# Antibody Fv mutations at the Lys43 face of a bacterial dihydrolipoamide acyltransferase

## Target and starting design

Lys43 was the most distinctive residue of this site. It sat in a short loop between two strands, in the Asp-Lys motif where lipoyl domains carry their lipoyl group. The target was a bacterial dihydrolipoamide acyltransferase, possibly only one domain of it. Around Lys43, the site combined threonines (Thr41, Thr45, Thr46), acidic residues (Glu21, Glu28, Asp34, Glu47, Glu49) and an apolar patch at Met23 and Phe24.

Target sequence: MATEIRIPKLGMSATEMTLVEWMFGDGEEVAKGDVIYTVETDKSTTEIEAQASGTIHPTGEEGKVYKVGDLIGTID

The binder was an antibody Fv. Its residues carry the prefix H: (heavy chain) or L: (light chain); residues without a prefix belong to the target. Numbering is sequential along each chain, not an antibody scheme.

Starting design, VH and VL: VH: QVQLVQSGGEVKKPGASVKVSCKASGYTFTNHLISWVRQAPGQGLEWMGWIRTYSGSTKYAQKVQGRVSMTIDTHTSTANMELRSLRSDDTAVYYCAKPGDNGRRTRLGDYMGVWGQGTTVTVSS VL: DVVMTQSPLSLPVTLGQPASISCRSSQSLEDLLGITLLSWFQQRPGQSPRRLIYKLSNRDSGVPDRFSGSGSGTDFTLKISRVEAEDVGVYYCMQTLQGLPTFGGGTKVEIK

Predicted complex (target, then binder):
């Protein structure tokens, strides 16, 4: 089963975040708890961990603004 | 057994370039970034930039932007920093550093946990 | 850029007594998950810097437990509970918010 990677709800009022950087490329293996990407709001950058182990497939574009809940990849 | 071993000291004239190398051993080189920091005589630490060894992406400090190039060679586990158009105020000890954790990818809270021995670059006419 | 301001610039200490070094940032160093992106470094005379503390209060391996980091928001402290002769050197704080490191100006610790 594939696990969806979606922009998380962080903090009280943030509804949008910039996807800054992927730490893994398409087809790489990740383990649950690995930092797999970073997001930025205002002046804060936050690391986001993998929620599952498996093969990562990033689809979100670095530097693009996304809304909370937007799909940005999968872990298969 | 984790080590960063830097190239030897250099004396350069203004206008020249210098390339400092940093050879890594004892960990998976492509999991991490390499930071470059310099220290002028009697001064504090100044971050110059970093390079992510798994992607080759870089960030440079504004003060050296346009004069610095950071590169990697994954075959030899070596990071290189080139500083061009040298000026006398580039005289410093240049350090490479890596995160302390040997994990899978660099974390924001874990910069510069392991340091090279430093490379003295002297720029004089 | 995030500005890091250290005080004092010079700190004469007595062997066996406690010491505190202050670092203040121009903005909060907490990320959205509450992680504080502050590190402390020691540079002994003639040596490379050595990291002591990362993520505010985590000691690196091999760092004596007399070193502790604390603080919140924009105010941070490195404490040495009992100063030893080997603690002479310059201490730096550093932030890594947004992956853009900046250092404090340093605090020189000397034995009286």
């Amino acid at each position: 089963m594939a696990t969806e990677i979606r922009i998380p709800k962080l903090g009280m009022s943030a509804t949008e975040m910039t996807l800054v950087e992927w730490m893994f490329g398409d087809g790489e293996e990740v383990a649950k708890g690995d930092v797999i990407y970073t997001v930025e709001t205002d002046k804060s950058t936050t690391e986001i961990e993998a929620q599952a182990s498996g093969t990562i497939h990033p689809t979100g574009e670095e530097g693009k603004v996304y809304k909370v809940g937007d799909l940005i990849g999968t872990i298969d | 057994q984790v080590q960063l071993v830097q190239s030897g000291g250099e004396v350069k004239k203004p206008g020249a370039s210098v390339k400092v190398s940093c050879k890594a051993s004892g960990y998976t080189f492509t999991n991490h970034l390499i930071s470059w920091v310099r220290q002028a005589p009697g001064q504090g630490l100044e971050w110059m930039g970093w390079i992510r060894t798994y992607s080759g992406s870089t960030k440079y400090a504004q003060k050296v932007q346009g004069r610095v190039s950071m590169t990697i060679d994954t075959h030899t586990s070596t990071a290189n920093m080139e500083l061009r158009s040298l000026r006398s105020d580039d005289t410093a000890v240049y350090y490479c550093a890596k995160p302390g954790d040997n994990g899978r990818r660099t974390r924001l809270g874990d910069y510069m946990g392991v340091w090279g021995q430093g490379t003295t670059v002297t720029v004089s006419s | 850029d995030v500005v890091m301001t250290q005080s004092p610039l010079s700190l004469p200490v007595t062997l066996g007594q406690p010491a505190s070094i202050s670092c203040r940032s121009s903005q909060s160093l907490e990320d959205l998950l509450g992680i504080t992106l502050l590190s402390w470094f020691q540079q002994r005379p003639g040596q490379s810097p050595r990291r002591l503390i990362y993520k505010l209060s985590n000691r690196d391996s091999g760092v004596p437990d007399r070193f502790s980091g604390s603080g919140s928001g924009t105010d941070f402290t490195l404490k040495i509970s009992r100063v030893e002769a080997e603690d002479v050197g310059v201490y730096y704080c550093m932030q890594t918010l947004q992956g853009l490191p900046t250092f404090g100006g340093g605090t020189k610790v000397e034995i009286k």

In the starting model, H:Arg52 paired with Glu21, H:Arg104 with Asp34, and H:Leu108 packed on Thr45 and Glu47. L:Leu32 covered Leu10 and Thr46. All structures and binding outcomes here were computed; none was measured. Each step was compared with the template, the best design up to that point.

## Step 1: H:Y54F + H:T106S + L:L97I

Predicted affinity after H:Y54F + H:T106S + L:L97I stood above that of the template, so all three mutations were carried forward. In CDR-H2, H:Tyr54 had hydrogen-bonded to Glu21; H:Phe54, without the hydroxyl, packed on Met23 instead. In CDR-H3, residue H:106 made only light contacts before and after. In CDR-L3, L:Leu97 had grazed Lys43, whereas L:Ile97 packed on Ser44 and formed a backbone-to-backbone hydrogen bond with Thr45. A hydrogen bond from L:Gln98 to Glu40 disappeared. The firmer L:97 contacts may have helped, but the three mutations were not separated.

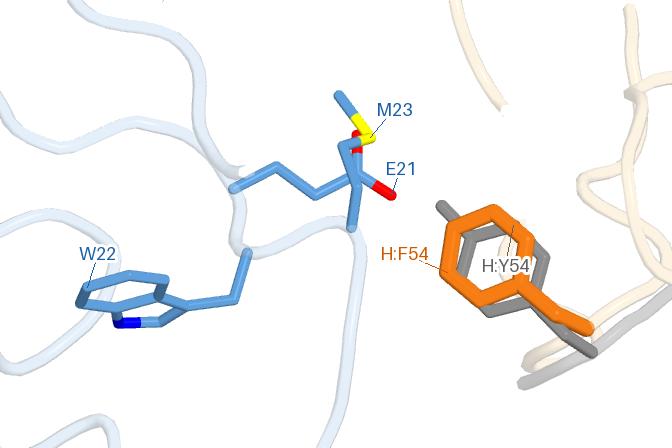
Close-up of H:Y54F near target Glu21, Trp22 and Met23, with the old side chain gray, the new one orange and target residues blue. Throughout, dashed lines are the polar contacts of just the one model drawn; the text goes by what most predictions agree on, which may be fewer bonds.

## Step 2: H:S55G

The H:S55G variant was scored for predicted affinity; the verdict was inconsequential, and the template stayed as it was. H:Ser55, in CDR-H2, had only brushed Glu21, and glycine made no lasting contact. H:Arg104 also lost its packing on Phe24 and its hydrogen bond to the backbone of Glu29. The serine had probably contributed little, since its own contact was so slight.

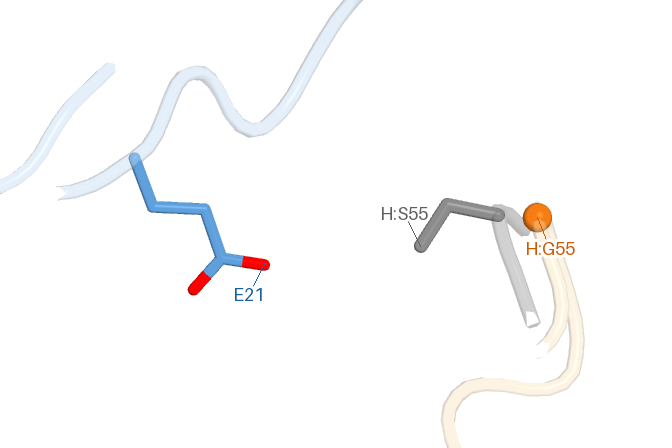
Close-up of H:S55G near target Glu21.

## Step 3: H:L108F + L:L32I + L:I97V

Per the model, H:L108F + L:L32I + L:I97V probably lowered affinity for the target by a large margin, and none was kept. H:Phe108, in CDR-H3, retained the leucine's packing on Thr45 and Glu47 and its backbone hydrogen bond to Glu47. The losses lay in the light chain. In CDR-L1, L:Ile32 still packed on Leu10 and Thr46 but gave up Thr41 and the backbone hydrogen bond to Thr46. In CDR-L3, the smaller L:Val97 only grazed Ser44 and Thr45, and nearby L:Asp31 no longer packed on Thr46. These lost contacts are the likelier cause, though the mutations came together.

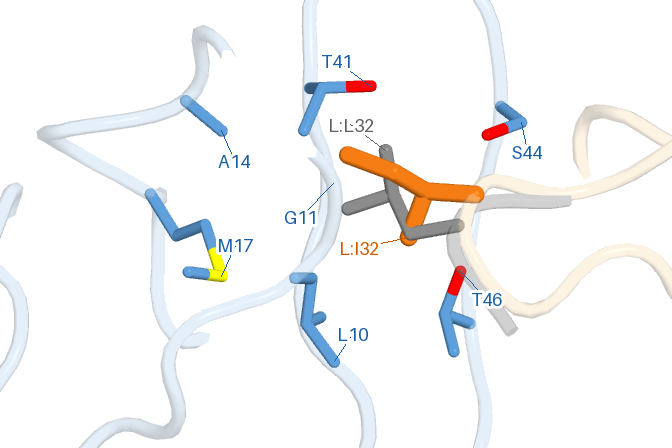
Close-up of L:L32I near target Leu10, Gly11, Ala14, Met17, Thr41, Ser44 and Thr46.

## Step 4: H:S55I + L:L32I

Predicted affinity after H:S55I + L:L32I stood far below that of the template, which was left unchanged. H:Ile55 made no steady contact, and its neighbor H:Phe54 lost its packing on Met23. H:Arg104 again lost Phe24 and the backbone of Glu29. L:Ile32 repeated the losses at Thr41 and the Thr46 backbone hydrogen bond. The bulk of isoleucine at H:55 may have disturbed H:Phe54, but L:L32I could equally have carried the cost.

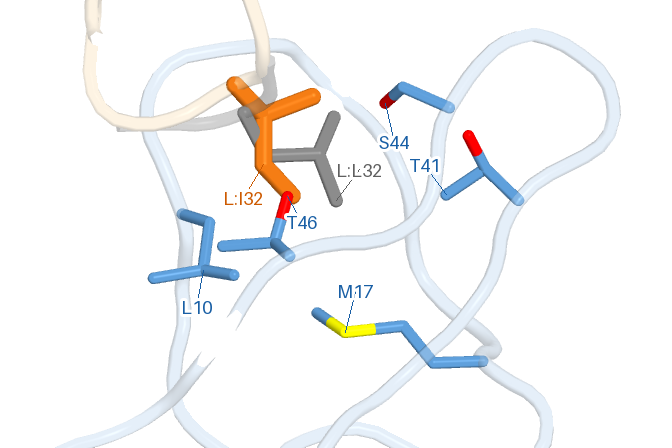
Close-up of L:L32I near target Leu10, Met17, Thr41, Ser44 and Thr46.

## Step 5: H:S106I + L:D31Y

The H:S106I + L:D31Y variant was scored for predicted affinity; the verdict was strongly detrimental, and neither mutation was kept. In the template, H:Ser106 lay lightly against Val35 and Glu47, while L:Asp31, in CDR-L1, packed on Thr46. The model could not place the variant reliably, so its new contacts are unknown. Isoleucine at H:106 would have put a purely apolar side chain near charged Glu47, a plausible drawback. The share due to L:D31Y remains open.

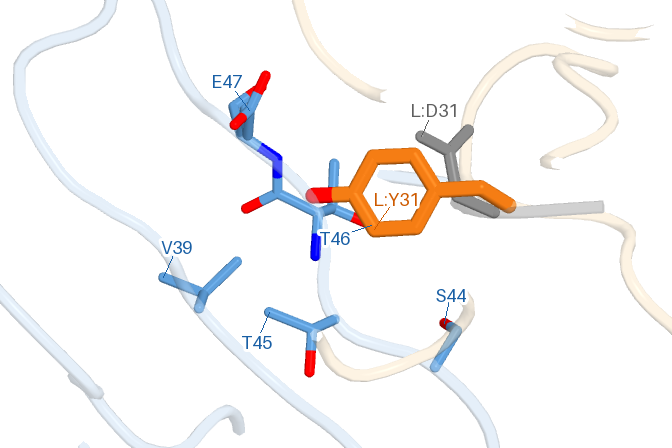
Close-up of L:D31Y, with the variant laid onto the earlier design's pose, near target Val39, Ser44, Thr45, Thr46 and Glu47.

## Step 6: L:D31G + L:L37M

Per the model, L:D31G + L:L37M probably lowered affinity for the target by a large margin, and the template stood. Both positions lie in CDR-L1. L:Asp31 had packed on Thr46, and L:Leu37 had made a light contact with Thr45. No trustworthy pose emerged for the variant. Glycine has no side chain with which to replace the aspartate's packing, which may have mattered, but the two mutations cannot be told apart.

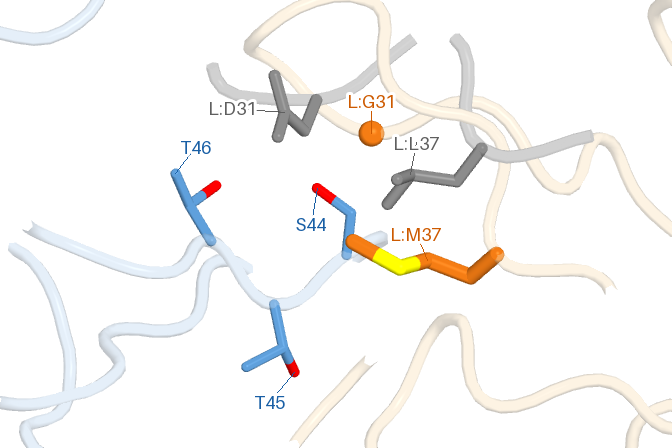
Close-up of L:D31G and L:L37M near target Ser44, Thr45 and Thr46.

## Step 7: H:W50Y + H:F54S + L:L37Y

Predicted affinity after H:W50Y + H:F54S + L:L37Y stood far below that of the template, and no mutation was carried forward. In CDR-H2, H:Trp50 had brushed Glu21 and H:Phe54 had packed on Met23; their replacements held neither contact. L:Tyr37 touched Glu47 lightly rather than Thr45. H:Arg107 gained a salt bridge with Glu21, but L:Asp31 and L:Leu32 lost their contacts with Thr46. Small, polar serine was probably a poor substitute for phenylalanine against apolar Met23, though the blame is shared.

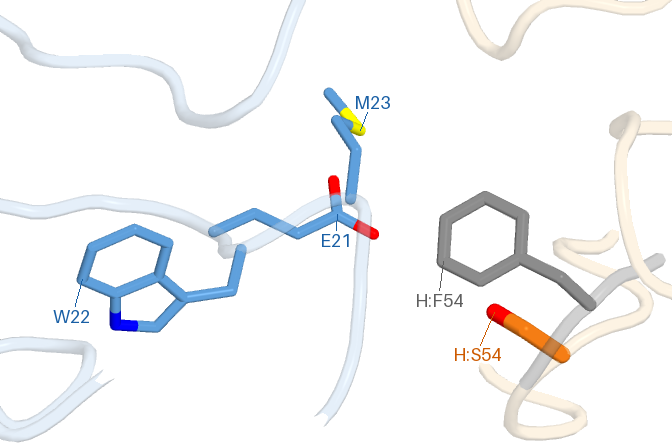
Close-up of H:F54S near target Glu21, Trp22 and Met23.

## Step 8: H:R107F

The H:R107F variant was scored for predicted affinity; the verdict was beneficial, and the mutation entered the template. H:Arg107, in CDR-H3, had packed on Glu47 and made a backbone hydrogen bond to it. H:Phe107 kept that backbone bond and packed on Met23 instead. The gain belonged to this single mutation, and the new contact between two apolar side chains probably contributed.

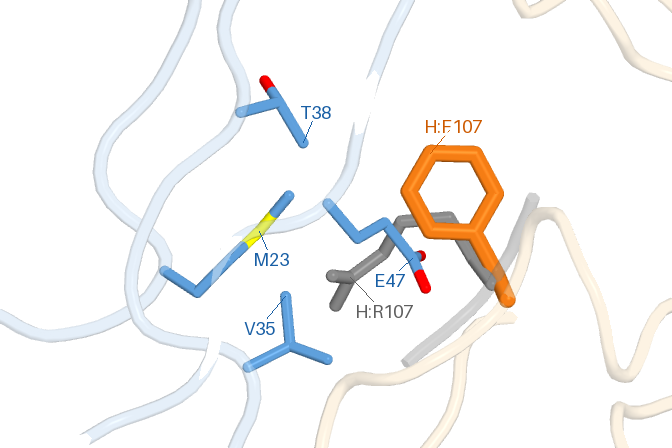
Close-up of H:R107F near target Met23, Val35, Thr38 and Glu47.

## Step 9: H:R52V + H:R104Y + H:L108H

Per the model, H:R52V + H:R104Y + H:L108H probably lowered affinity for the target by a large margin, and the template was unchanged. H:Arg52, in CDR-H2, had formed a salt bridge with Glu21 and packed on Met23. In CDR-H3, H:Arg104 had paired with Asp34 and reached Phe24 and the backbone of Glu29, while H:Leu108 had packed on Thr45 and Glu47. The variant's pose was too uncertain to read. Removing two positive charges that faced acidic residues was a likely cost, but the three effects were not separated.

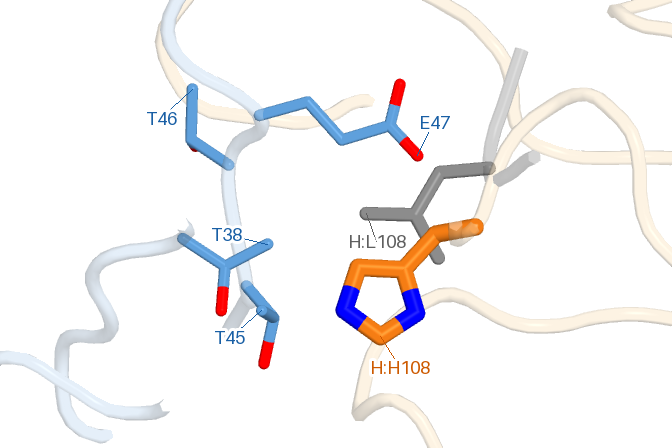
Close-up of H:L108H near target Thr38, Thr45, Thr46 and Glu47.

## Step 10: H:G103E

Predicted affinity after H:G103E stood level with that of the template, which was retained. Residue H:103, in CDR-H3, had no steady target contact as glycine and none as glutamate. The only change noted was that H:Ser106 now packed on Val35. With no direct contact made or broken at H:103, a neutral result was unsurprising.

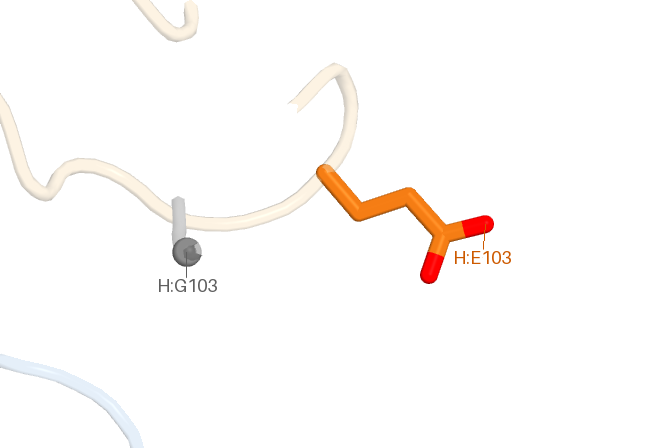
Close-up of H:G103E, with the old binder laid onto the new pose and no target residue close enough to be drawn.

## Step 11: H:F54H + L:E30D + L:D31S

The H:F54H + L:E30D + L:D31S variant was scored for predicted affinity; the verdict was strongly detrimental, and all three mutations were dropped. The template had H:Phe54 on Met23, L:Glu30 lightly against Ser44 and L:Asp31 on Thr46. The variant could not be positioned with confidence. Histidine is aromatic but more polar than phenylalanine, so it may have suited Met23 less well; the light-chain mutations could also have been responsible.

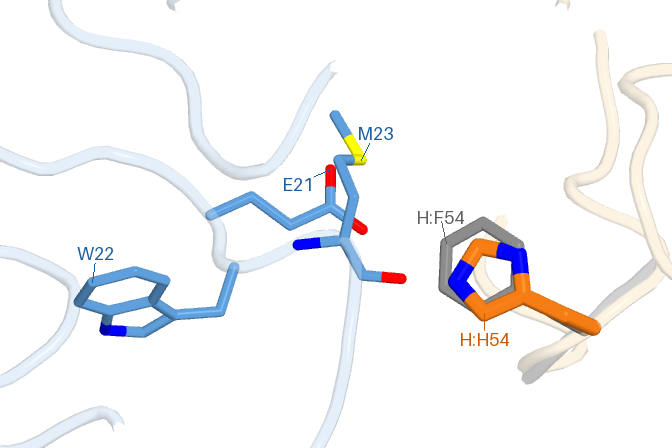
Close-up of H:F54H, with the variant laid onto the earlier design's pose, near target Glu21, Trp22 and Met23.

## Step 12: H:R52F + H:F107S

Per the model, H:R52F + H:F107S probably lowered affinity for the target by a large margin, and neither was kept. H:Phe52 still packed on Glu21 and Met23 but could not form the arginine's salt bridge with Glu21. H:Ser107 lost the packing on Met23 and the backbone hydrogen bond to Glu47, making a different hydrogen bond to Glu47. The missing charge pair was probably costly, but the loss at H:107 came with it.

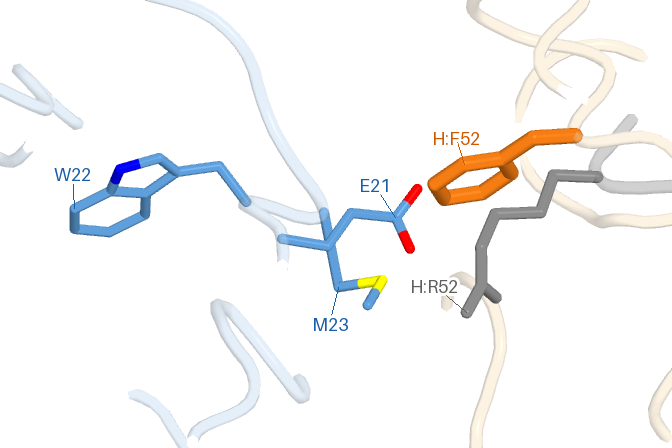
Close-up of H:R52F near target Glu21, Trp22 and Met23.

## Step 13: H:F107A + L:L32E

Predicted affinity after H:F107A + L:L32E stood below that of the template, which remained in place. H:Ala107 still packed on Met23 and kept its backbone hydrogen bond to Glu47. L:Glu32 held the leucine's contacts with Leu10, Thr41 and Thr46 and added a hydrogen bond to Thr41. The contacts therefore did not explain the decline. Alanine's smaller apolar surface may have played a part.

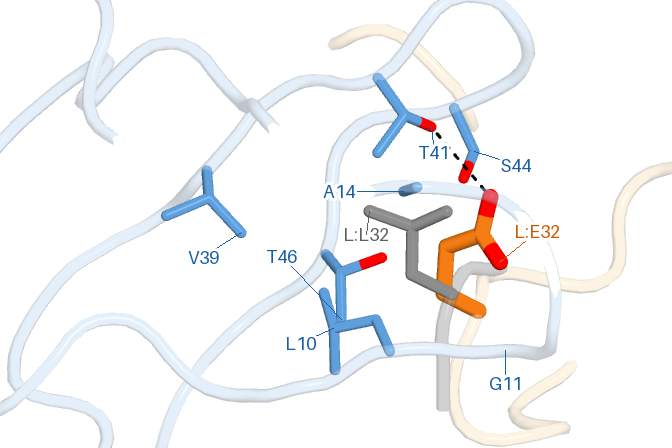
Close-up of L:L32E near target Leu10, Gly11, Ala14, Val39, Thr41, Ser44 and Thr46.

## Step 14: H:G103E + H:Y111A

The H:G103E + H:Y111A variant was scored for predicted affinity; the verdict was beneficial, and both mutations joined the template. Here H:Glu103 lay near Glu47 and Glu49, a proximity of like charges that would not normally favor binding. Residue H:111, also in CDR-H3, touched nothing as tyrosine or alanine. H:Phe107 additionally packed on Thr38. Since H:G103E alone had been neutral on this same template, the gain depended on H:Y111A, either by itself or paired with H:Glu103. The direct contacts at these two positions did not explain it.

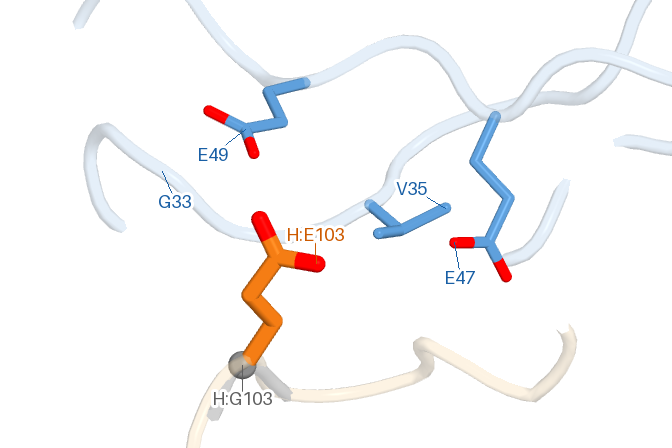
Close-up of H:G103E near target Gly33, Val35, Glu47 and Glu49.

## Step 15: H:F54Q + H:G109L + L:D31E

Per the model, H:F54Q + H:G109L + L:D31E probably lowered affinity for the target by a large margin, and the template was kept. H:Phe54 had packed on Met23, H:Gly109 in CDR-H3 had lightly touched Glu47, and L:Asp31 had packed on Thr46. No dependable pose was available for the variant. Polar glutamine may have been a weaker partner for Met23, but any of the three mutations could have contributed.

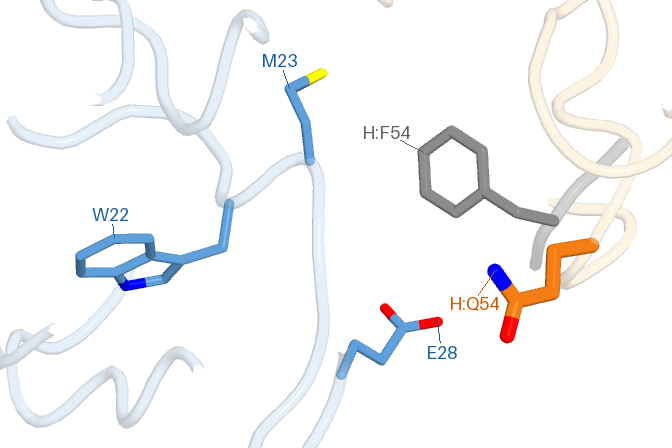
Close-up of H:F54Q, with the variant laid onto the earlier design's pose, near target Trp22, Met23 and Glu28.

## Step 16: H:S106A + H:F107D

Predicted affinity after H:S106A + H:F107D stood below that of the template, and neither mutation was carried forward. H:Ser106 had hydrogen-bonded to Glu47; H:Ala106 merely grazed Val35. H:Asp107 still packed on Met23 but lost Thr38 and the backbone hydrogen bond to Glu47. New contacts from H:Ser55 to Glu21 and from H:Arg105 to Asp34 did not bring a predicted gain. The negative charge of H:Asp107 beside Glu47 was probably unfavorable, with the lost serine hydrogen bond a second possible cost.

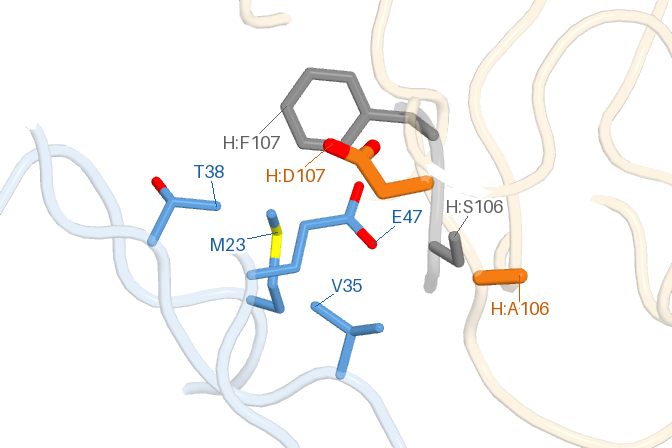
Close-up of H:F107D and H:S106A near target Met23, Val35, Thr38 and Glu47.

## Step 17: H:L108Y + L:Q27D

The H:L108Y + L:Q27D variant was scored for predicted affinity; the verdict was detrimental, and the template did not change. H:Tyr108 preserved the leucine's contacts with Thr45 and Glu47. In CDR-L1, L:Gln27 had hydrogen-bonded through its side chain to the backbone of Lys43, and L:Asp27 lost that contact. H:Arg104 gained a salt bridge with Glu49, and H:Arg105 gained one with Glu28. The lost bond at Lys43 may have weighed against the variant, but the pair was not separated.

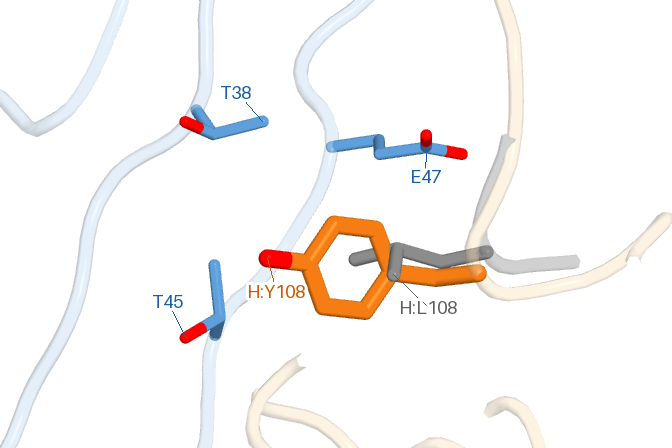
Close-up of H:L108Y near target Thr38, Thr45 and Glu47.

## Step 18: H:F54Y + H:E103G + H:S106T

Per the model, H:F54Y + H:E103G + H:S106T probably did not alter affinity for the target, and the template was retained. H:Tyr54 packed on Met23 as phenylalanine had, and H:Thr106 kept the serine's hydrogen bond to Glu47. H:Gly103 removed the nearby like charge. H:Phe107 lost its packing on Met23 and Thr38, without a visible net penalty. Conserving the aromatic ring at H:54 and the hydroxyl at H:106 probably helped to keep the result level.

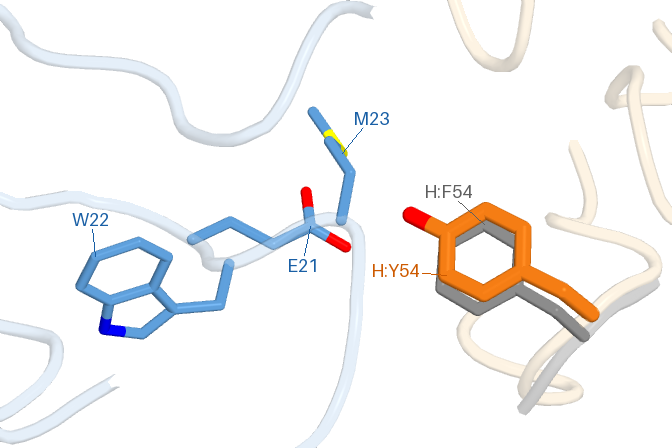
Close-up of H:F54Y near target Glu21, Trp22 and Met23.

## Final design

The best design was the template set at step 14, carrying H:Y54F, H:T106S, L:L97I, H:R107F, H:G103E and H:Y111A. Its predicted affinity ranked far above that of the starting design, and its interface was modelled with confidence.

Final design, VH and VL: VH: QVQLVQSGGEVKKPGASVKVSCKASGYTFTNHLISWVRQAPGQGLEWMGWIRTFSGSTKYAQKVQGRVSMTIDTHTSTANMELRSLRSDDTAVYYCAKPGDNERRSFLGDAMGVWGQGTTVTVSS VL: DVVMTQSPLSLPVTLGQPASISCRSSQSLEDLLGITLLSWFQQRPGQSPRRLIYKLSNRDSGVPDRFSGSGSGTDFTLKISRVEAEDVGVYYCMQTIQGLPTFGGGTKVEIK

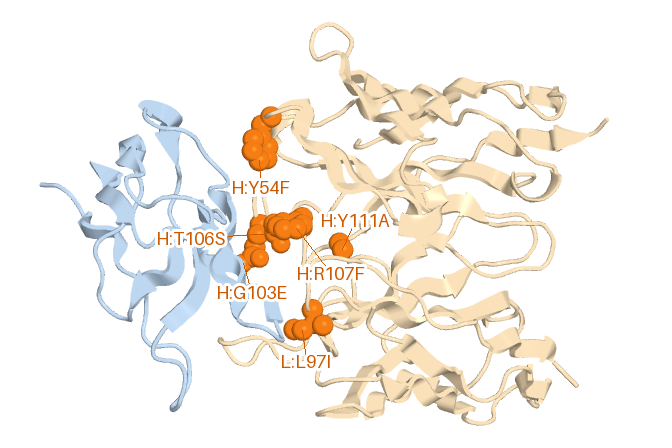
The whole final complex, with the target pale blue, the binder pale orange and the side chains that differ from the start shown as orange spheres.

## What this target wants from a binder

The predictions favored an apolar heavy-chain contact at Met23. Phenylalanine at H:107 had the clearest support, because H:R107F was tested alone; alanine, serine and aspartate there appeared only in weaker combinations. At H:54, phenylalanine or tyrosine was favored, while serine, histidine and glutamine all occurred in much weaker variants that also carried other mutations.

Around this patch, positive charge suited the acidic surface. Keeping arginine at H:52 for Glu21 and at H:104 for Asp34 was favored, although their replacements were never tested alone. A small hydroxyl side chain, serine or threonine, was the safer choice at H:106 near Glu47. Leucine at H:108 was also safer, even though phenylalanine and tyrosine kept its contacts.

In the light chain, the predictions favored leucine at L:32 against Leu10, Thr41 and Thr46, isoleucine at L:97 beside Ser44 and Thr45, and glutamine at L:27 for the Lys43 backbone. Aspartate at L:31 was best left alone: tyrosine, glycine, serine and glutamate all fell in much weaker combinations, for reasons the contacts did not settle.

The main things to avoid were added negative charge at H:107, lost arginines facing acidic residues, and polar replacements at H:54. Glycine was tolerated at H:55, whereas isoleucine there remained suspect. H:Y111A, with H:Glu103 present, was a reminder that a residue without target contacts can still shift a prediction.